Reading a minibinder's interface with a Lar family protein

Our target is a Lar family restriction alleviation protein from Aeromonas, possibly one domain of it: MQHEPINHCPFCAGVGVAFTKDDQTGGPFNAAYLAASEDGVCVTAFVFCHECGAKGPPVEDEVYLAEQVPELEVEAVRLWNGRNADRR

Our starting design is a 90-residue minibinder: SPALYRPPDLRKPGDLEIYRRFIKQVAANRGVELSDEQAENLADANSRLVEQGRISAKEADRLIKRLFRDHPDEIDANPGALLERLAAQQ

Here is the predicted structure of the unmutated complex.
């Protein structure tokens, strides 16, 4: 699943990057960890600016399939782009 | 919290995943769709350059941006080779 183009950061014009965090570990979502788990994994998807670290609105969910993560990132990008509409 | 942001450390394997996403996004911003293998190849090339002390992390970011700005039509299966050539010309 593909997300729309990511707007540059409204604060510093840096490159926005979509990312999904595993809420339990605090680190990157890991598909192999999910595959080894009998339970779902709580995740947070968001865009952040690579340059300054500004974060967009989070998309939180519990995922049972790795394919669900791209769907969350699509929504996170949409929120990031929409959040900045009045400032473009 | 945004106050606790730290940039990816190219010497750490976990941070390389974050850096590959940055590379793919820089390429996408220039109309280039990278495979995961191409992004990994570029991240590894920059990681080696930084680890060897040949460029800083900031220079590594600029090198990626320069690659896709100036050479978007020259991206092949081993784009790290071109990246290393650009680094050597600095």
């Amino acid at each position: 699943m593909q997300h729309e183009p990511i707007n540059h950061c409204p604060f510093c014009a840096g490159v926005g990057v979509a990312f999904t965090k595993d809420d339990q570990t605090g680190g990157p979502f890991n598909a192999a960890y999910l595959a080894a788990s009998e339970d779902g994994v709580c995740v947070t998807a968001f865009v952040f600016c690579h340059e300054c670290g500004a974060k967009g609105p989070p998309v939180e969910d519990e995922v049972y399939l790795a394919e669900q993560v791209p769907e969350l990132e699509v929504e996170a990008v949409r929120l990031w782009n929409g959040r900045n509409a009045d400032r473009r | 919290s945004p106050a606790l942001y730290r940039p990816p450390d190219l010497r750490k394997p976990g941070d390389l995943e974050i850096y590959r996403r940055f590379i793919k996004q820089v390429a996408a911003n220039r109309g280039v769709e990278l495979s995961d293998e191409q992004a990994e190849n570029l991240a590894d090339a920059n990681s080696r350059l930084v680890e060897q002390g040949r460029i800083s992390a900031k220079e590594a970011d600029r090198l990626i941006k320069r690659l896709f700005r100036d050479h978007p039509d020259e991206i092949d299966a081993n784009p790290g080779a071109l990246l290393e050539r650009l680094a050597a010309q600095q």

The site spans the target's strand residues V15 to F19 and F48, with V15 on an adjoining loop, plus other loop residues including I6, P28, H50 and E51. The binder lays its first helix across this surface, while an early loop and the third helix approach the target's H50. Every structure and outcome here is computed, and none has been checked by experiment.

Round 1. E17Q is worth a look, because it improves predicted binding. In the binder's first helix, glutamate and glutamine both rest against the target's P28. The contacts don't explain the gain, though a neutral amide may be easier to shield from water beside proline. We carry Q17 forward.

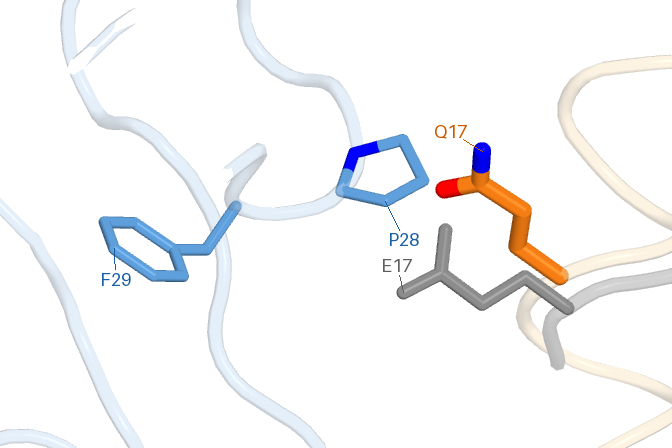
E17Q beside the target's P28 and F29, with the old side chain gray, the new one orange and target residues blue. These views use one predicted model apiece and draw its polar contacts as dashes; the description keeps to bonds found in a majority of the models.

Round 2. For R21Q+D61E, predicted binding is far lower. The binder's R21 hydrogen-bonds to the target's A18 backbone, touches F19 and forms a salt bridge with E73. Its D61, in the third helix, hydrogen-bonds to the target's H50. The variant cannot be placed reliably, and either change could be responsible.

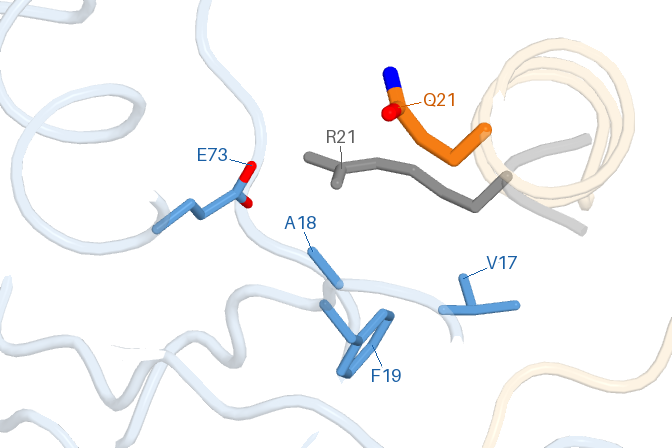
R21Q with the target's V17, A18, F19 and E73.

Round 3. R21I+N29S, compared with the running best, produces looser modelled binding. Isoleucine still meets the target's F19 but cannot make arginine's hydrogen bond or salt bridge. Serine gives up asparagine's faint contact with the target's H8 and V15, and the binder's I18 leaves F19. We can't apportion the loss.

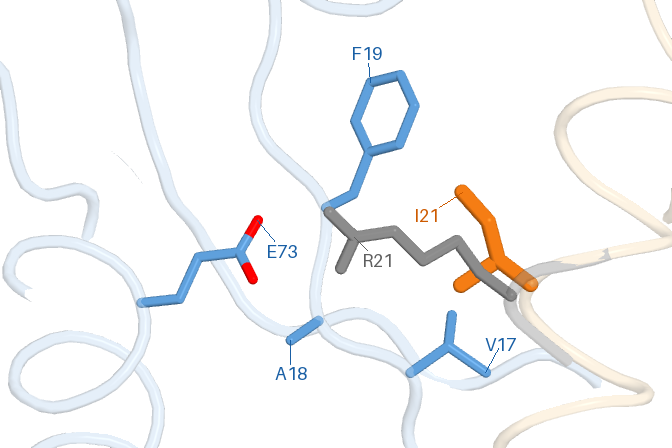
R21I with the target's V17, A18, F19 and E73.

Round 4. L4V+F22M deserves a look, because it greatly impairs predicted binding. The binder's L4 has no lasting contact, whereas its F22 sits against the target's V15, V17 and H50. No dependable arrangement emerges, so I suspect, without proof, that flexible methionine replaces that flat ring poorly.

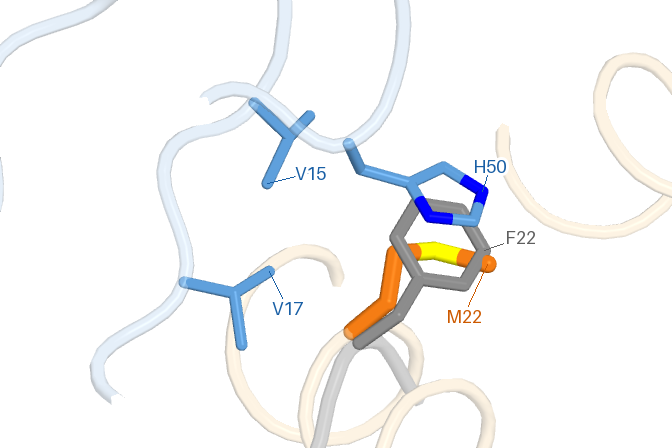
F22M with the target's V15, V17 and H50.

Round 5. For F22N+Q25R, expected binding is much lower. A small polar amide replaces the ring, and a long charged side chain replaces the glutamine lying against the target's I6 and V15. Both are plausible mismatches for a greasy surface, but the placement is too uncertain to show new contacts.

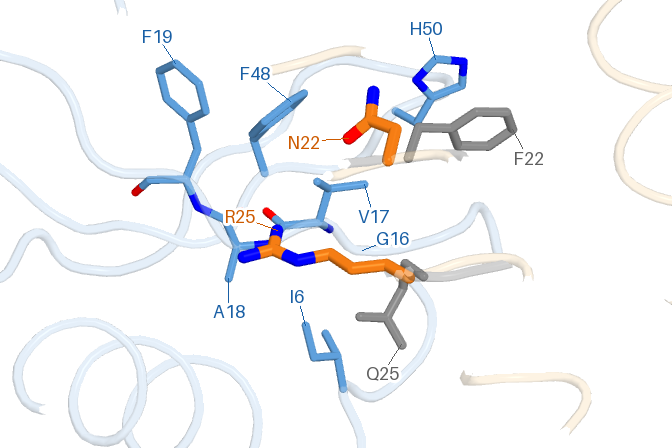
F22N+Q25R laid onto the earlier design's pose, with target residues including I6, V17, F19 and H50.

Round 6. Q25R, compared with the running best, produces far looser predicted binding. Again the binder has no trustworthy placement, and now a single change is enough. Arginine is probably too long, or too costly to bury, beside the target's I6 and V15.

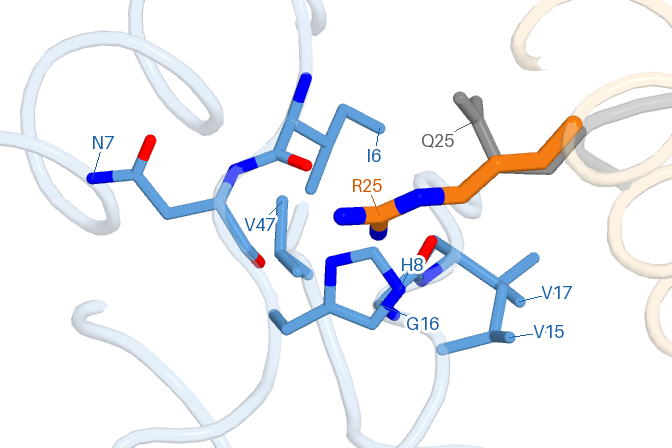
Q25R laid onto the earlier design's pose, with target residues including I6, H8, V15 and V17.

Round 7. Y19I+R21N is worth a look, because it severely impairs modelled binding. It removes the binder's aromatic ring beside the target's H50 and shortens the side chain that reaches A18, F19 and E73. The resulting complex is too uncertain to tell us which matters more.

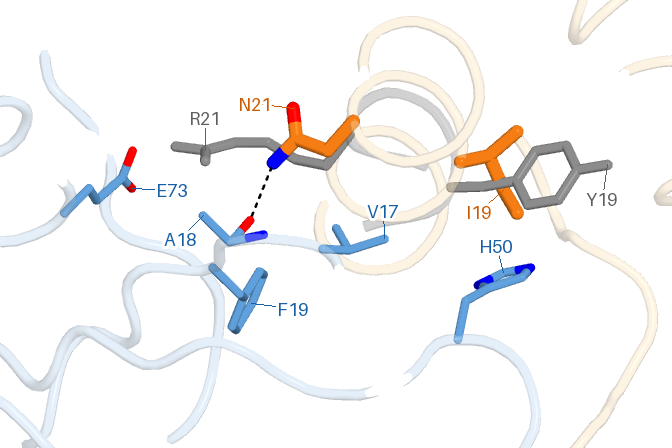
Y19I+R21N with the target's V17, A18, F19, H50 and E73.

Round 8. For K24T+A28V, predicted binding is higher. Neither original residue holds onto the target. Now threonine grazes the target's M1, and valine nestles against E4 and P5. The binder's Q25 and N29 gain hydrogen bonds to the backbone of target E4 and I6, respectively, and its Y5 reaches C52. Valine's extra bulk may steady the target's N-terminal loop, though the changes aren't tested separately. We keep both.

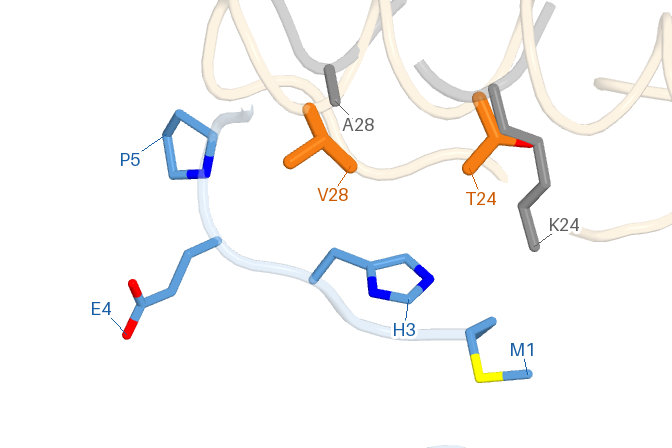
K24T+A28V with the target's M1, H3, E4 and P5.

Round 9. Y19T, compared with the running best, produces much looser computed binding. Tyrosine leans on the target's H50, while threonine makes no lasting contact. The binder shifts, and its Y5 loses the target's F48, C52 and the hydrogen bond to H50's backbone. So the large ring seems to help position its neighbours too.

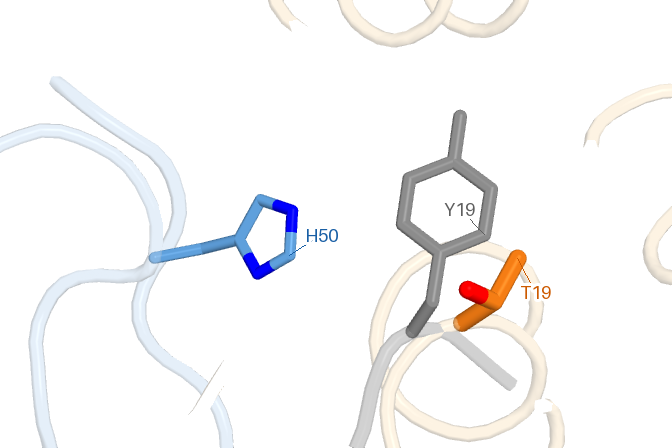
Y19T with the target's H50.

Round 10. Q17V+F22Q merits a look, because it sharply impairs predicted binding. The binder's glutamine beside target P28 becomes valine, and its ring against V15, V17 and H50 becomes a polar amide. With no credible placement to inspect, I can only infer that losing hydrophobic cover contributes.

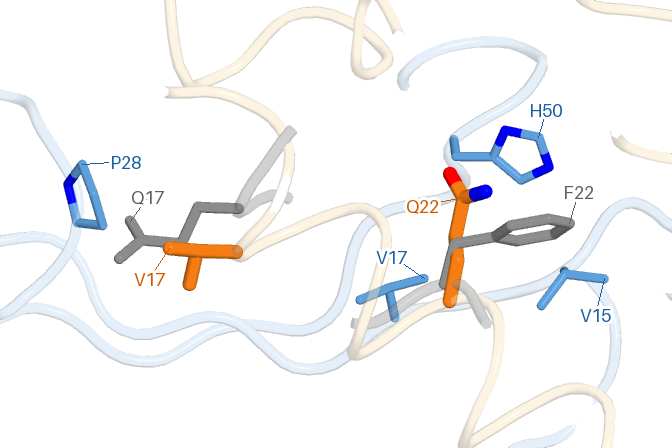
Q17V+F22Q with the target's V15, V17, P28 and H50.

Round 11. For F22Y+D61N, modelled binding is far lower. These look like gentle changes: a hydroxyl added to the ring beside the target's V15 and V17, and a charge removed from the partner of its H50. Yet the binder finds no reliable position. Either a buried hydroxyl or an altered hydrogen bond could be the cause.

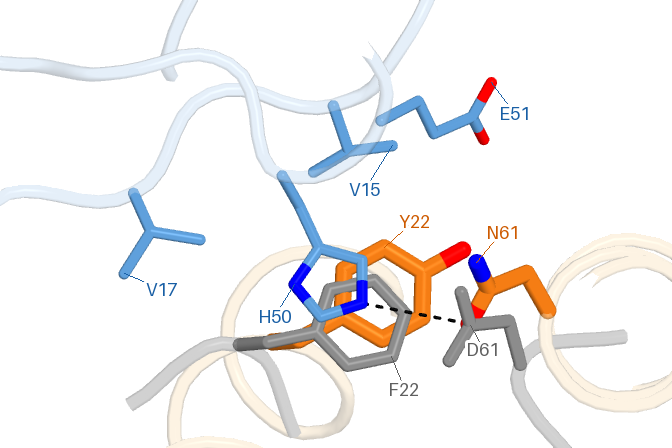
F22Y+D61N with the target's V15, V17, H50 and E51.

Round 12. Y5L+Q25H, compared with the running best, produces looser predicted binding. In the binder's early loop, Y5 covers the target's F48, H50, C52 and G53 and hydrogen-bonds to H50's backbone. Leucine reaches only F46 and F48, and has no hydroxyl. Histidine keeps the target's I6, trades V15 for V17, and moves its backbone hydrogen bond from E4 to A18. Those new contacts apparently don't compensate.

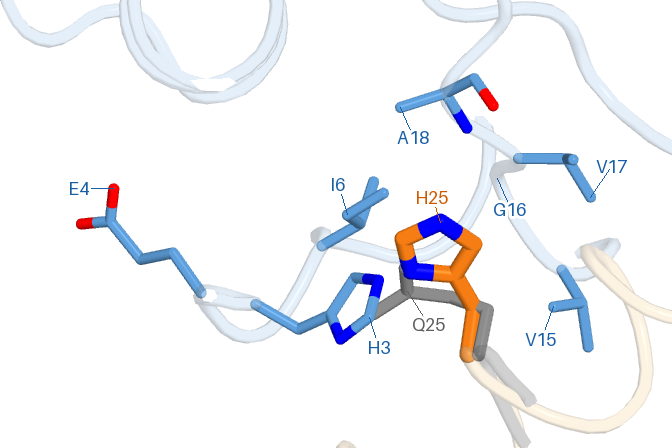
Q25H with target residues including E4, I6, V15, V17 and A18.

Round 13. E33D+D61E is worth a look, because it greatly impairs expected binding. The binder's loop position 33 stays clear of the target. Glutamate at 61 keeps the hydrogen bond to target H50 and lies near the like-charged E51, as aspartate can too. The binder's F22 loses target V17, but these contacts don't readily explain so large a drop.

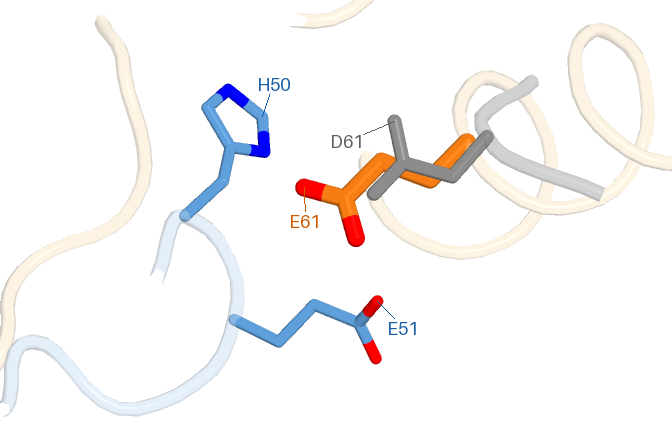
D61E with the target's H50 and E51.

Round 14. For S1G+N29R, predicted binding is much lower. The binder's first residue makes no lasting contact either way. At 29, arginine gives up asparagine's hydrogen bond to the target's I6 backbone, bonding to H8 and lying along H8 and V15 instead. The binder's Y5 also loses target C52. The short amide may simply suit that backbone better.

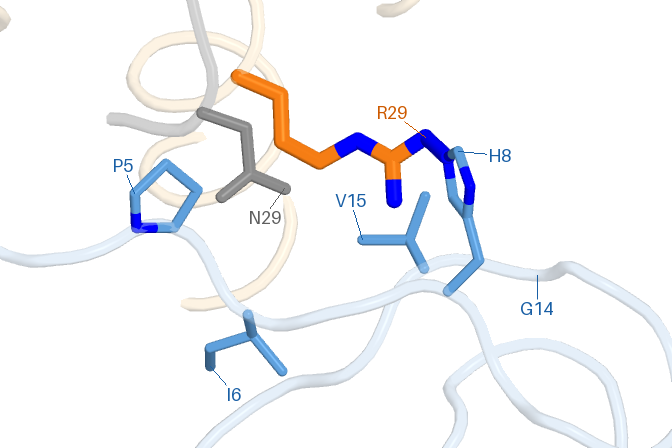
N29R with target residues including I6, H8 and V15.

Round 15. P7R+R21L, compared with the running best, produces tighter predicted binding. In the early loop, arginine brushes the target's H50 and E51, where proline makes no lasting contact. Leucine surrenders the bonds to target A18 and E73 but lies against V17 and F19, a sensible hydrophobic match. The binder's F22 loses target V17, and its K65 loses a salt bridge with E51. Evidently R21's polar bonds are dispensable here, though we can't credit either change alone. Both go forward.

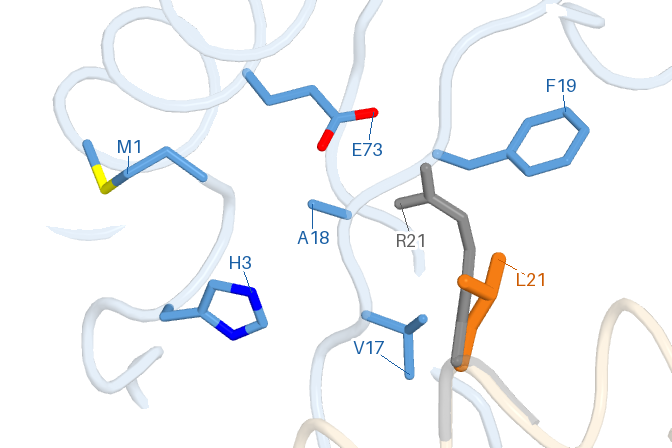
R21L with target residues including V17, A18, F19 and E73.

Round 16. Y5L+K65Y deserves a look, because it impairs modelled binding. Leucine merely skims the target's C52 and G53, abandoning tyrosine's broad contact and its hydrogen bond to H50's backbone. In the third helix, Y65 meets the target's V15 more fully than lysine does, while the binder's L21 loses V17. Y5L is common to this setback and round 12, which makes it our suspect.

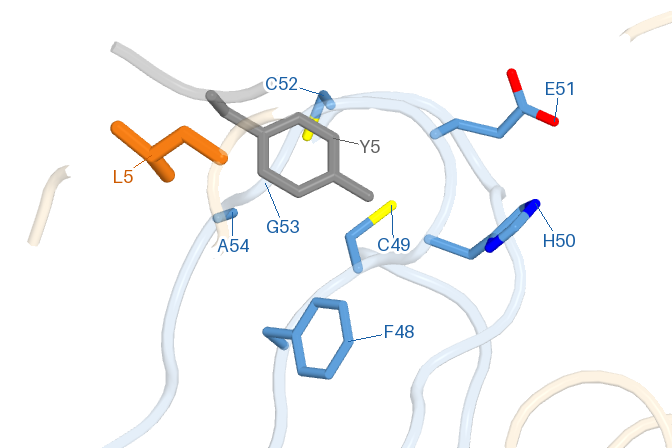
Y5L with the target's F48 through A54.

Round 17. For F22L+V28H, predicted binding is far lower. The binder adopts a different pose altogether. Position 22 leaves the target's V15 and H50 for E67 and Q68, and histidine loses valine's hold on H3, E4 and P5. Either the missing ring or the bulkier residue at 28 might upset the fit.

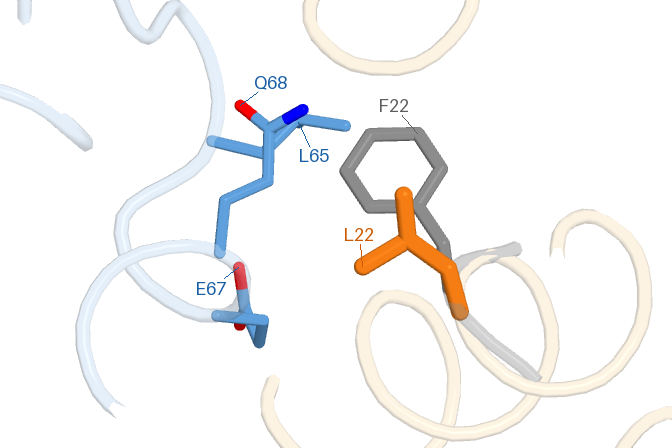
F22L, with the old binder laid onto the new pose, beside the target's L65, E67 and Q68.

Round 18. P8Q+V28A, compared with the running best, produces looser computed binding. Glutamine hydrogen-bonds to the target's H50, where proline simply rests against it, but the binder's Y5 loses H50 and E51. Alanine no longer reaches the target's H3, E4 and P5. Added contacts from the binder's I18 and D61 apparently don't make up the difference.

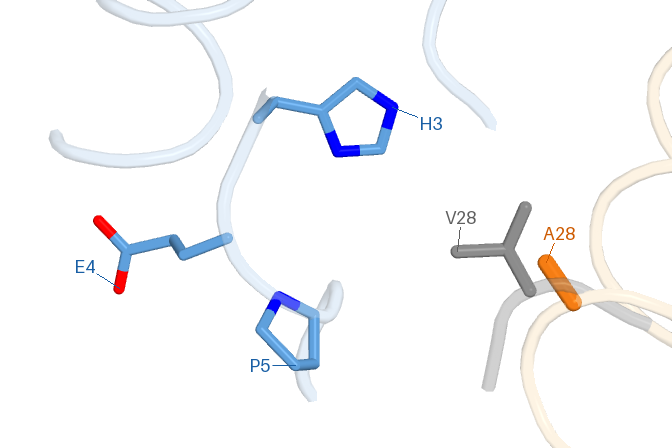
V28A with the target's H3, E4 and P5.

Our best design comes from round 15 and carries P7R+E17Q+R21L+K24T+A28V. It is predicted to bind far better than the start, with a confidently modelled interface: SPALYRRPDLRKPGDLQIYRLFITQVAVNRGVELSDEQAENLADANSRLVEQGRISAKEADRLIKRLFRDHPDEIDANPGALLERLAAQQ

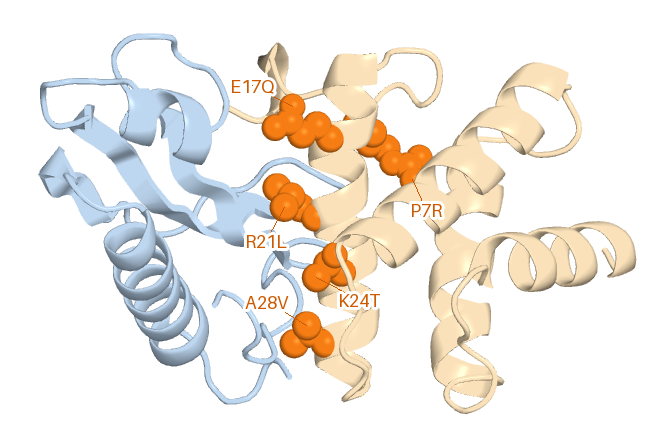
The final complex, with the target pale blue, the binder pale orange and side chains that differ from the start as orange spheres.

So what does this target want? The predictions favor aromatic rings around its H50: the binder's Y5, Y19 and F22, supported by P8 and a hydrogen bond from D61. They favor hydrophobic leucine at binder position 21 against the target's V17 and F19, and neutral glutamine at 17 beside P28. Along the target's N-terminal loop, they favor compact valine at 28 and backbone-bonding amides at 25 and 29.

The clearest things to avoid are threonine at binder position 19 and arginine at 25, each tested alone. Replacing Y5, F22 or D61, or putting arginine at 29, also fares poorly in the predictions, though always alongside a second change.